A phenylalanine on a strand of the target, the endoribonuclease YoeB from Selenomonas, lay where that strand met the helical part of the binding site. An 86-residue minibinder was modelled against both surfaces. Every structure and binding effect described here was predicted by computation rather than measured.

Target sequence: MKVDNIVFTPESKSDLEYWRSIQAWKTMDRIKALIQDTVQNGYGGIGKPEPLKEKRFQGSWSKRINKEHRLIFRIRNNTLEIVSCRTHYGR

Starting binder sequence: MFKNFILYEEKDGTIRIINLDKAKKLPDADNYIVVEYDEKTGTLSVRKKGSSKISKAIKDLLKFALYLGVKPDEEVEKLIEELKKQ

Backbone model:
């Protein structure tokens, strides 16, 4: 599985803007590391990758950013889609 | 993250990053930036596509690259500051 493109959904773009706005540099470094690892290792690699069970997330996986937050992503057609990088409780 | 990539924004607000080592041609978009790692200097160089001077769209793409942990040299950071006056 080779990744040639990365796409950030509007939600994940907003998540990164949030982390930047509160100067959460360690969180942003972790997200970058997870994305770099996912480009190389796909659904394997670091972050305890797990498939999401809910039907609306079919094909999506999570990797752990920290205790509270997960990177939600999917790989399709050599494209890594970053769905979110901030867990939104009650949404 | 790719070491050499093209970064641009689609009309729906989606951000796309294309691996330059795999790309056959540049995207058909009005605004994009190309980020390349120079192994000899250890720095990232940035060049842009646009028909005119540096626009707000290019400035926003440069800022997004920084969010992703791209570490541009001091000249690129100064360029971002100068863009605030355009």
């Amino acid at each position: 599985m080779k990744v040639d493109n990365i796409v950030f959904t509007p939600e994940s773009k907003s998540d990164l803007e949030y982390w930047r706005s509160i100067q959460a540099w360690k969180t942003m470094d972790r997200i970058k590391a997870l994305i770099q690892d996912t480009v190389q290792n796909g659904y394997g690699g670091i972050g305890k990758p797990e498939p999401l069970k809910e039907k609306r997330f079919q094909g999506s996986w999570s990797k752990r950013i920290n205790k509270e937050h997960r990177l939600i992503f999917r790989i399709r057609n050599n494209t890594l889609e970053i769905v979110s990088c901030r867990t939104h409780y009650g949404r | 993250m790719f070491k050499n990539f093209i970064l641009y924004e689609e009309k729906d607000g989606t951000i796309r990053i294309i691996n330059l080592d795999k790309a056959k041609k540049l995207p058909d978009a009005d605004n994009y930036i190309v980020v390349e790692y120079d192994e000899k200097t250890g720095t990232l160089s940035v060049r842009k596509k646009g028909s005119s001077k540096i626009s707000k769209a290019i400035k926003d793409l440069l800022k997004f690259a920084l969010y992703l942990g791209v570490k541009p040299d001091e000249e690129v950071e100064k360029l971002i500051e100068e863009l605030k006056k355009q």

The binder's second strand paired with the target through backbone hydrogen bonds, from binder I15, I17 and N19 to target F8, I6 and D4, respectively. Binder F64, in the first helix, rested against target F8 and L16. Each variant was made from, and compared with, the best design so far, called the parent sequence. All changes were in the binder.

## Variant 1: R16→Y and N19→Y

On the pairing strand, R16 lay against target V7, and N19 against its backbone partner, target D4. Relative to the parent sequence, the variant was predicted to bind far more weakly. No reliable pose emerged. Added bulk may have disturbed the pairing, but neither tyrosine could be singled out.

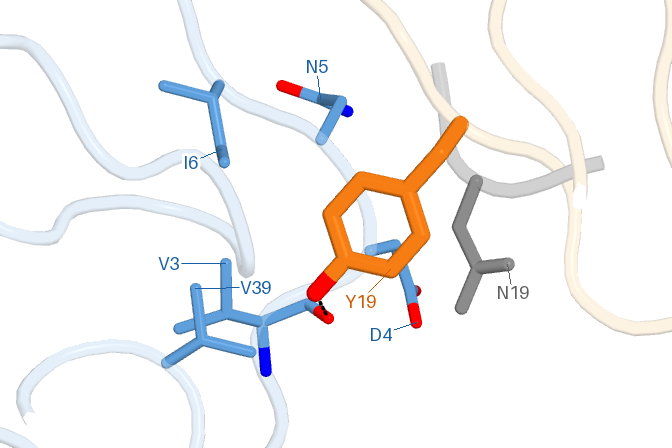
N19→Y near target V3, D4, N5, I6 and V39, with the old side chain gray, the new one orange and target residues blue. The close-ups each come from a single predicted structure, whose polar contacts are dashed; the text follows the consensus of the predictions, so the two can differ.

## Variant 2: E9→Y and R16→Y

E9, on the first strand, formed a salt bridge with target K13, while R16 touched target V7. The binder carrying both tyrosines underperformed the parent sequence in predicted binding. Y16 still met V7, but Y9 only grazed K13. Losing the charge pair was a plausible cause.

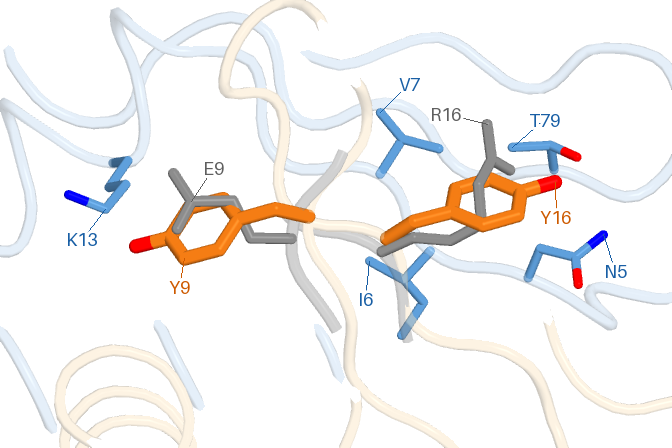
R16→Y and E9→Y with target N5, I6, V7, K13 and T79.

## Variant 3: F2→Y and T14→S

F2, in the N-terminal loop, lay along target V3 through I6, and T14, on the pairing strand, brushed target V7, F8 and P10. Introducing these changes lowered predicted binding. Y2 hydrogen-bonded to the backbone of target V3 and N5, and S14 contacted target T9. The added contacts did not explain the decline, although a hydroxyl must shed water to bind and its new bonds may not repay that cost.

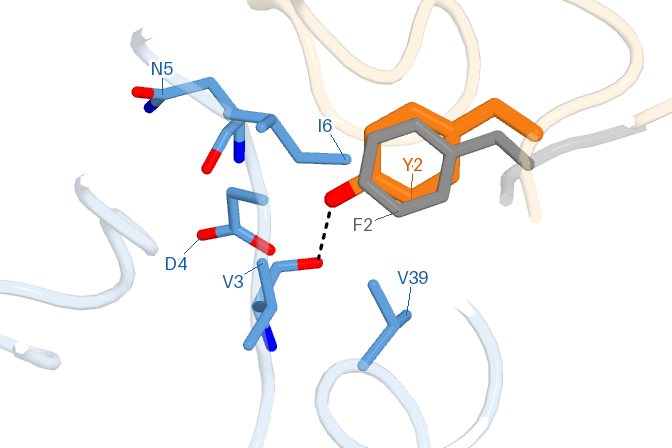
F2→Y beside target V3, D4, N5, I6 and V39.

## Variant 4: I15→E and R16→Q

I15 paired with the backbone of target F8 and leaned on F8 and K13, while its neighbor R16 met target V7. The variant was expected to bind much more weakly than the parent sequence, and it could not be placed with confidence. A charge beside the F8 ring was probably unfavorable, though the glutamine may also have contributed.

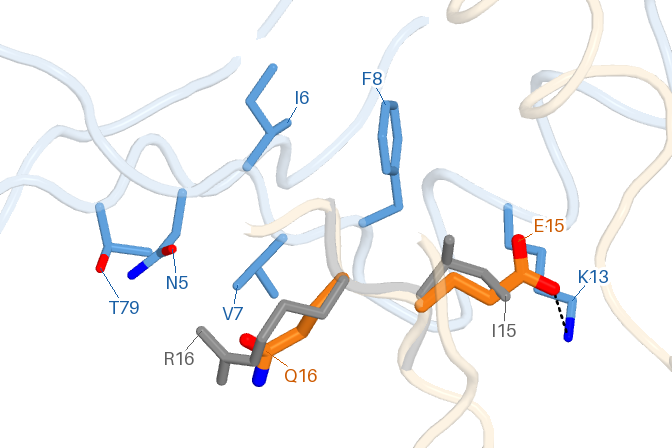
I15→E and R16→Q with target N5, I6, V7, F8, K13 and T79.

## Variant 5: A23→S and G42→K

Neither A23, in a loop, nor G42, on the fourth strand, touched the target consistently. With both replaced, the binder outperformed the parent sequence in computed binding, and the changes were carried forward. The new residues also stayed off the interface, but binder R16 gained a hydrogen bond to target N5. Any benefit was presumably indirect, perhaps through the binder's fold.

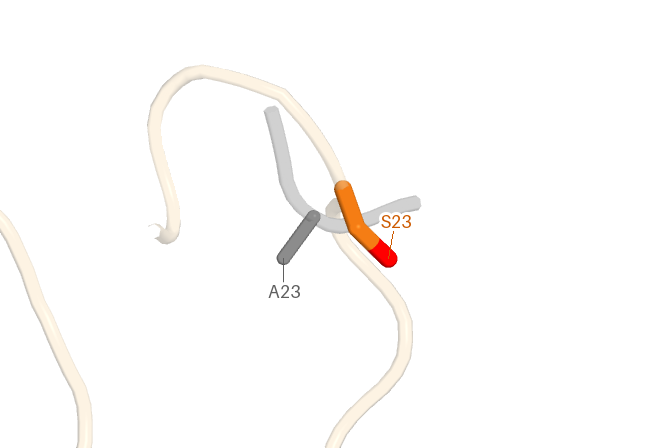
A23→S, with no target residue close enough to be drawn.

## Variant 6: K63→F and L68→E

K63, in the first helix, had no lasting target contact, and L68, in the following loop, skimmed target F8 and K32. Introducing the pair raised predicted binding, and both were kept.

The binder shifted position. F63 settled against target W25, M28, D29 and K32, with a backbone hydrogen bond to K32, while E68 made no regular contact. Binder D60 gained a salt bridge with target R20, and binder G13 a backbone hydrogen bond to target K13, although binder I17 lost touch with target F8. An aromatic ring plausibly suited the nonpolar surface of W25 and M28, but its effect was not separated from that of E68.

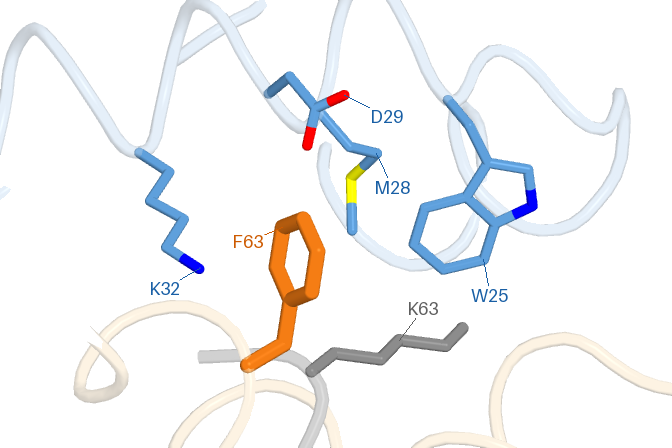
K63→F with target W25, M28, D29 and K32, the old binder laid onto the new pose.

## Variant 7: K24→H and F63→R

K24 sat in a loop without stable target contact, whereas F63 covered target W25, M28, D29 and K32. Against the parent sequence, this variant was modelled as the weaker binder. H24 stayed clear of the target. R63 formed a salt bridge with D29 and still reached W25, but left M28, and binder L83 lost W25. The charge pair apparently did not make up for the lost nonpolar contact.

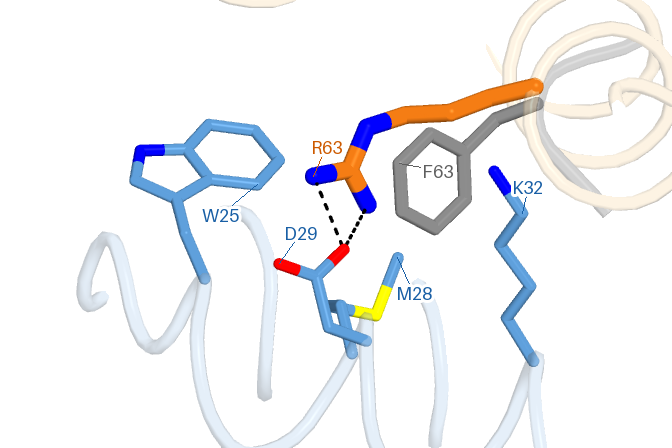
F63→R with target W25, M28, D29 and K32.

## Variant 8: I17→V and Y67→W

I17 met target I6 through both backbone and side chain, and Y67, in the loop after the first helix, only grazed target Q36. The resulting binder fell short of the parent sequence in predicted binding. V17 retained the I6 contacts, and W67 reached target Q36 and V39. However, binder M1 lost Q36 and binder F2 lost I6, suggesting that the larger ring or the shorter strand residue had unsettled the N-terminus.

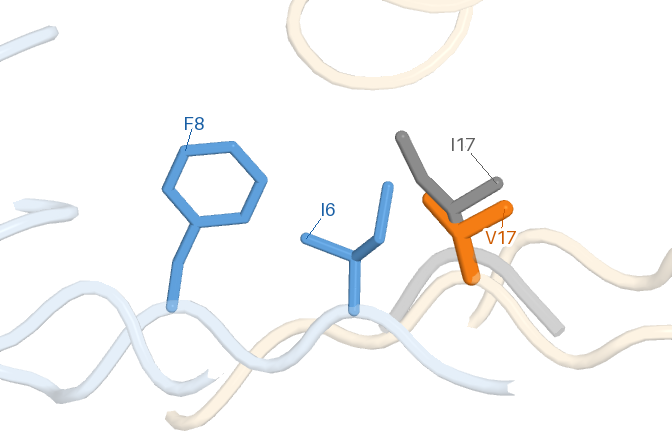
I17→V beside target I6 and F8.

## Variant 9: K56→Q and F64→Q

Both positions were in the first helix. K56 lay against the like-charged target R20, and F64 nestled among target F8, L16, M28, I31, K32 and I35. Introducing the glutamines sharply lowered predicted binding. The binder moved, and of those neighbors Q64 retained only K32, while binder F63 lost target W25 and M28. Q56 still touched R20. Any relief from repulsion was probably outweighed by removing the ring from its hydrophobic pocket.

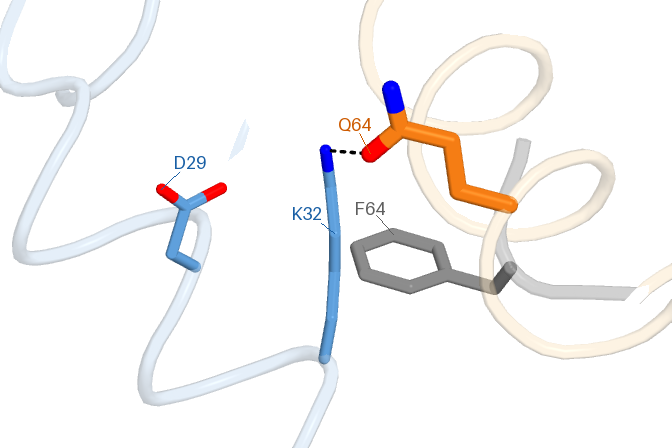
F64→Q with target D29 and K32, the old binder laid onto the new pose.

## Variant 10: R16→Y and Q86→H

R16 touched target V7 and hydrogen-bonded to target N5, while the C-terminal Q86 brushed target Q23. The variant and the parent sequence were predicted to bind about equally, and the parent sequence was retained. Y16 kept V7 but lost the hydrogen bond, and H86 remained marginal. Tyrosine thus seemed tolerable at position 16, pointing to N19→Y and E9→Y as the likelier liabilities in variants 1 and 2, although the parent sequence had since changed.

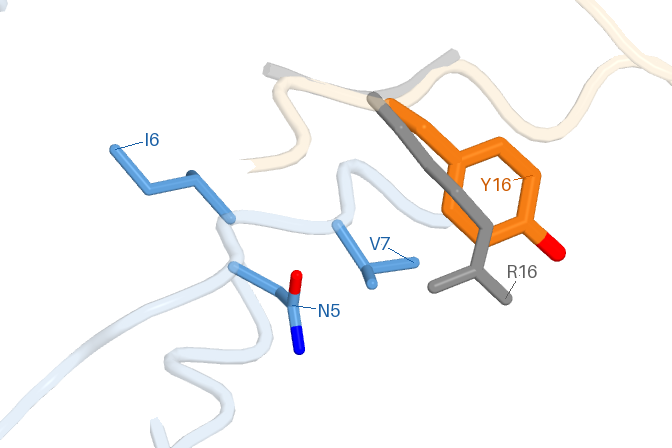
R16→Y with target N5, I6 and V7.

## Variant 11: R16→L and F63→M

R16 contacted target N5 and V7, and F63 occupied the patch around target W25 and M28. The binder with both replacements greatly underperformed the parent sequence in computed binding. L16 touched V7 without the N5 bond. M63 lay against target R20 and W25 instead of reaching M28, and binder I15 and F64 both lost target F8. A flexible chain may have held the helix less well than a ring, though L16 could have shared responsibility.

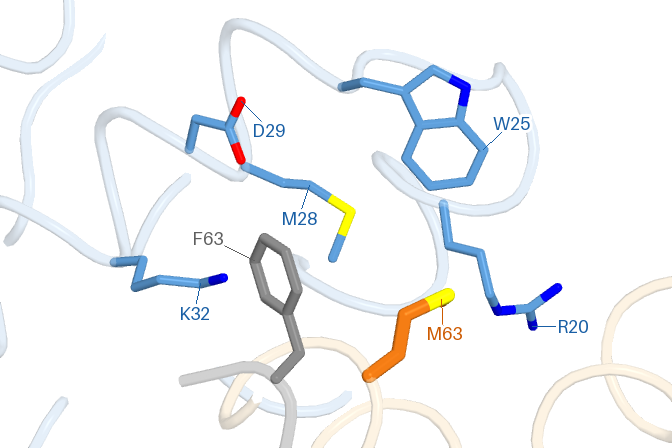
F63→M with target R20, W25, M28, D29 and K32.

## Variant 12: D12→W and A57→P

D12, in the loop before the pairing strand, skimmed target P10, and A57, in the first helix, skimmed target K13. Introducing these changes greatly reduced predicted binding. Both new residues made only glancing contact, while binder I15 and I17 lost their side-chain contacts with target F8 and I6. Proline lacks the amide hydrogen used in helical bonding and may have distorted the helix; tryptophan may also have disturbed the loop.

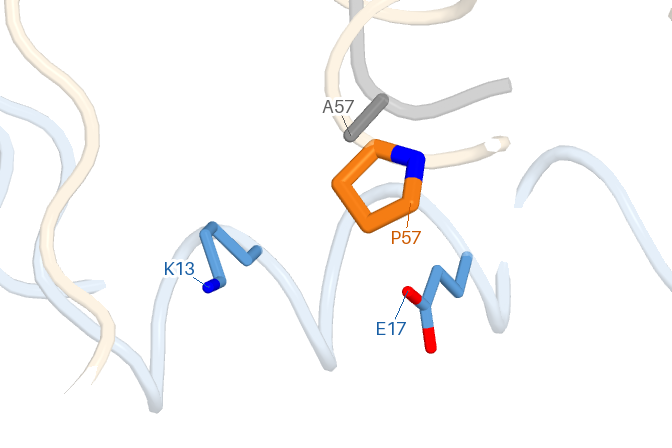
A57→P near target K13 and E17.

## Variant 13: D12→L and L66→W

D12 lay at the fringe of target P10, and L66, just beyond the first helix, made backbone hydrogen bonds to target K32 and Q36. Compared with the parent sequence, the variant was expected to bind far less tightly. L12 had no persistent contact. W66 lodged against target L16, M28 and K32 in a shifted pose, without the Q36 bond, and binder I15 and I17 again lost their packing. The large ring may have crowded the pocket used by binder F64, although loss of D12 was common to this variant and the previous one.

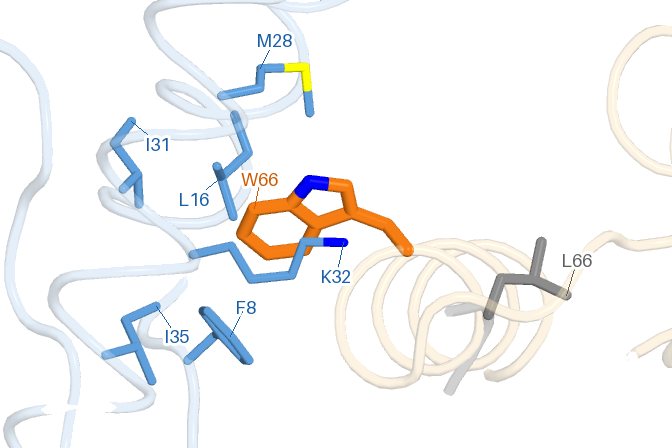
L66→W with target F8, L16, M28, I31, K32 and I35, the old binder laid onto the new pose.

## Variant 14: F2→Y and I17→A

F2 ran along target V3 through I6, and I17 paired with and leaned on target I6. The binder carrying both changes fell far below the parent sequence in predicted binding, with no dependable pose. Because F2→Y had allowed a pose in variant 3, alanine was the likelier disruption, as it offers little nonpolar surface and favors strands less than isoleucine does.

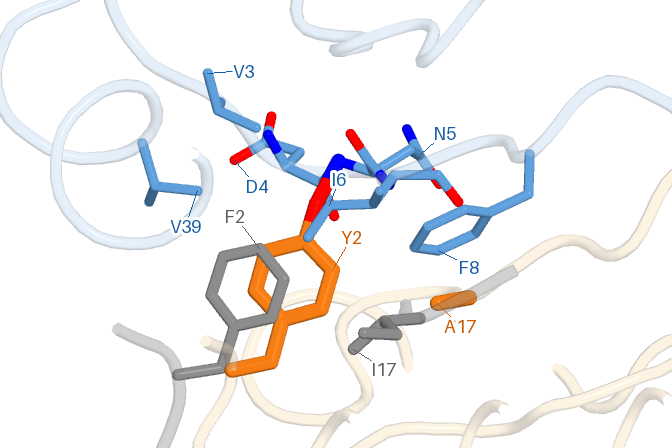
F2→Y and I17→A with target V3, D4, N5, I6, F8 and V39.

## Variant 15: L7→I and T14→S

L7, on the first strand, had no regular target contact, and T14 lightly touched target V7, F8 and P10. Introducing the pair raised predicted binding, and both were carried forward. Binder I7 stayed off the interface, S14 made only light contacts, and binder F63 lost target D29. The contacts did not explain the gain, though isoleucine may have steadied the binder's sheet. T14→S had also appeared in the weaker variant 3, so it could not be credited alone.

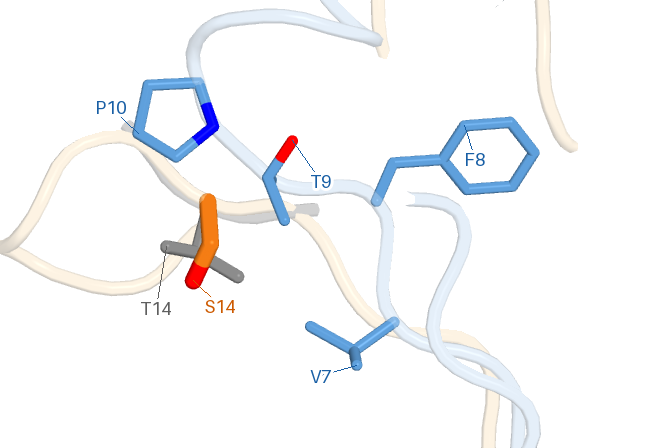
T14→S with target V7, F8, T9 and P10.

## Variant 16: D21→E and V46→M

Neither D21, in a loop, nor V46, on the fourth strand, contacted the target consistently. The variant was predicted to bind much more weakly than the parent sequence. Both new residues remained off the interface, yet binder I15 lost side-chain contact with target F8, and binder I17 traded target I6 for F8. A disturbance of the binder's fold may have reached the pairing strand.

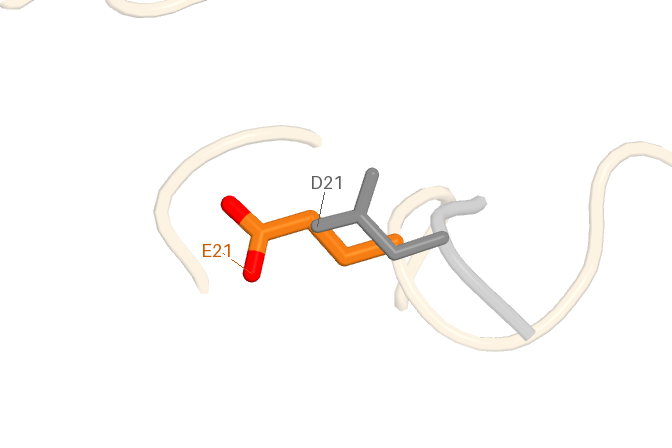
D21→E, with no target residue near enough to be drawn.

## Final design

The best design was variant 15, carrying L7→I, T14→S, A23→S, G42→K, K63→F and L68→E. Its predicted binding was far better than that of the starting binder, and its interface was modelled with confidence.

Final binder sequence: MFKNFIIYEEKDGSIRIINLDKSKKLPDADNYIVVEYDEKTKTLSVRKKGSSKISKAIKDLLFFALYEGVKPDEEVEKLIEELKKQ

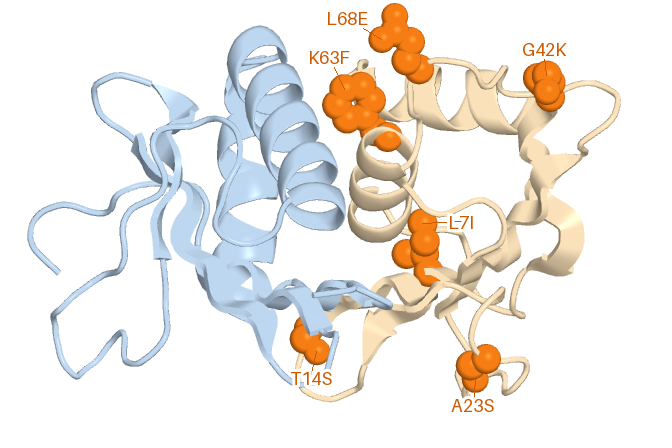
The final complex, with the target pale blue, the binder pale orange and side chains that differ from the start as orange spheres.

## What the predictions favored

The predictions favored a binder strand paired with target D4, I6 and F8, with isoleucine at binder positions 15 and 17 and asparagine at 19. Position 16 accepted arginine or, apparently, tyrosine over target V7. On the helix, they favored phenylalanine at binder 64, in the pocket lined by target F8, L16, M28, I31 and I35, and at binder 63, against target W25 and M28. Acidic side chains at binder 9 and 60 complemented target K13 and R20, and binder F2 covered target V3 through I6.

Because changes came in pairs, individual preferences remained inferences. With that caveat, the predictions argued against polar or flexible replacements for the helix phenylalanines, charge at binder 15, smaller residues at 17, proline within the helix, and bulky rings at 19, 66 or 67. They also disfavored replacing binder D12 with a hydrophobic residue, and any change, even away from the interface, that loosened the pairing strand's side chains from target I6 and F8.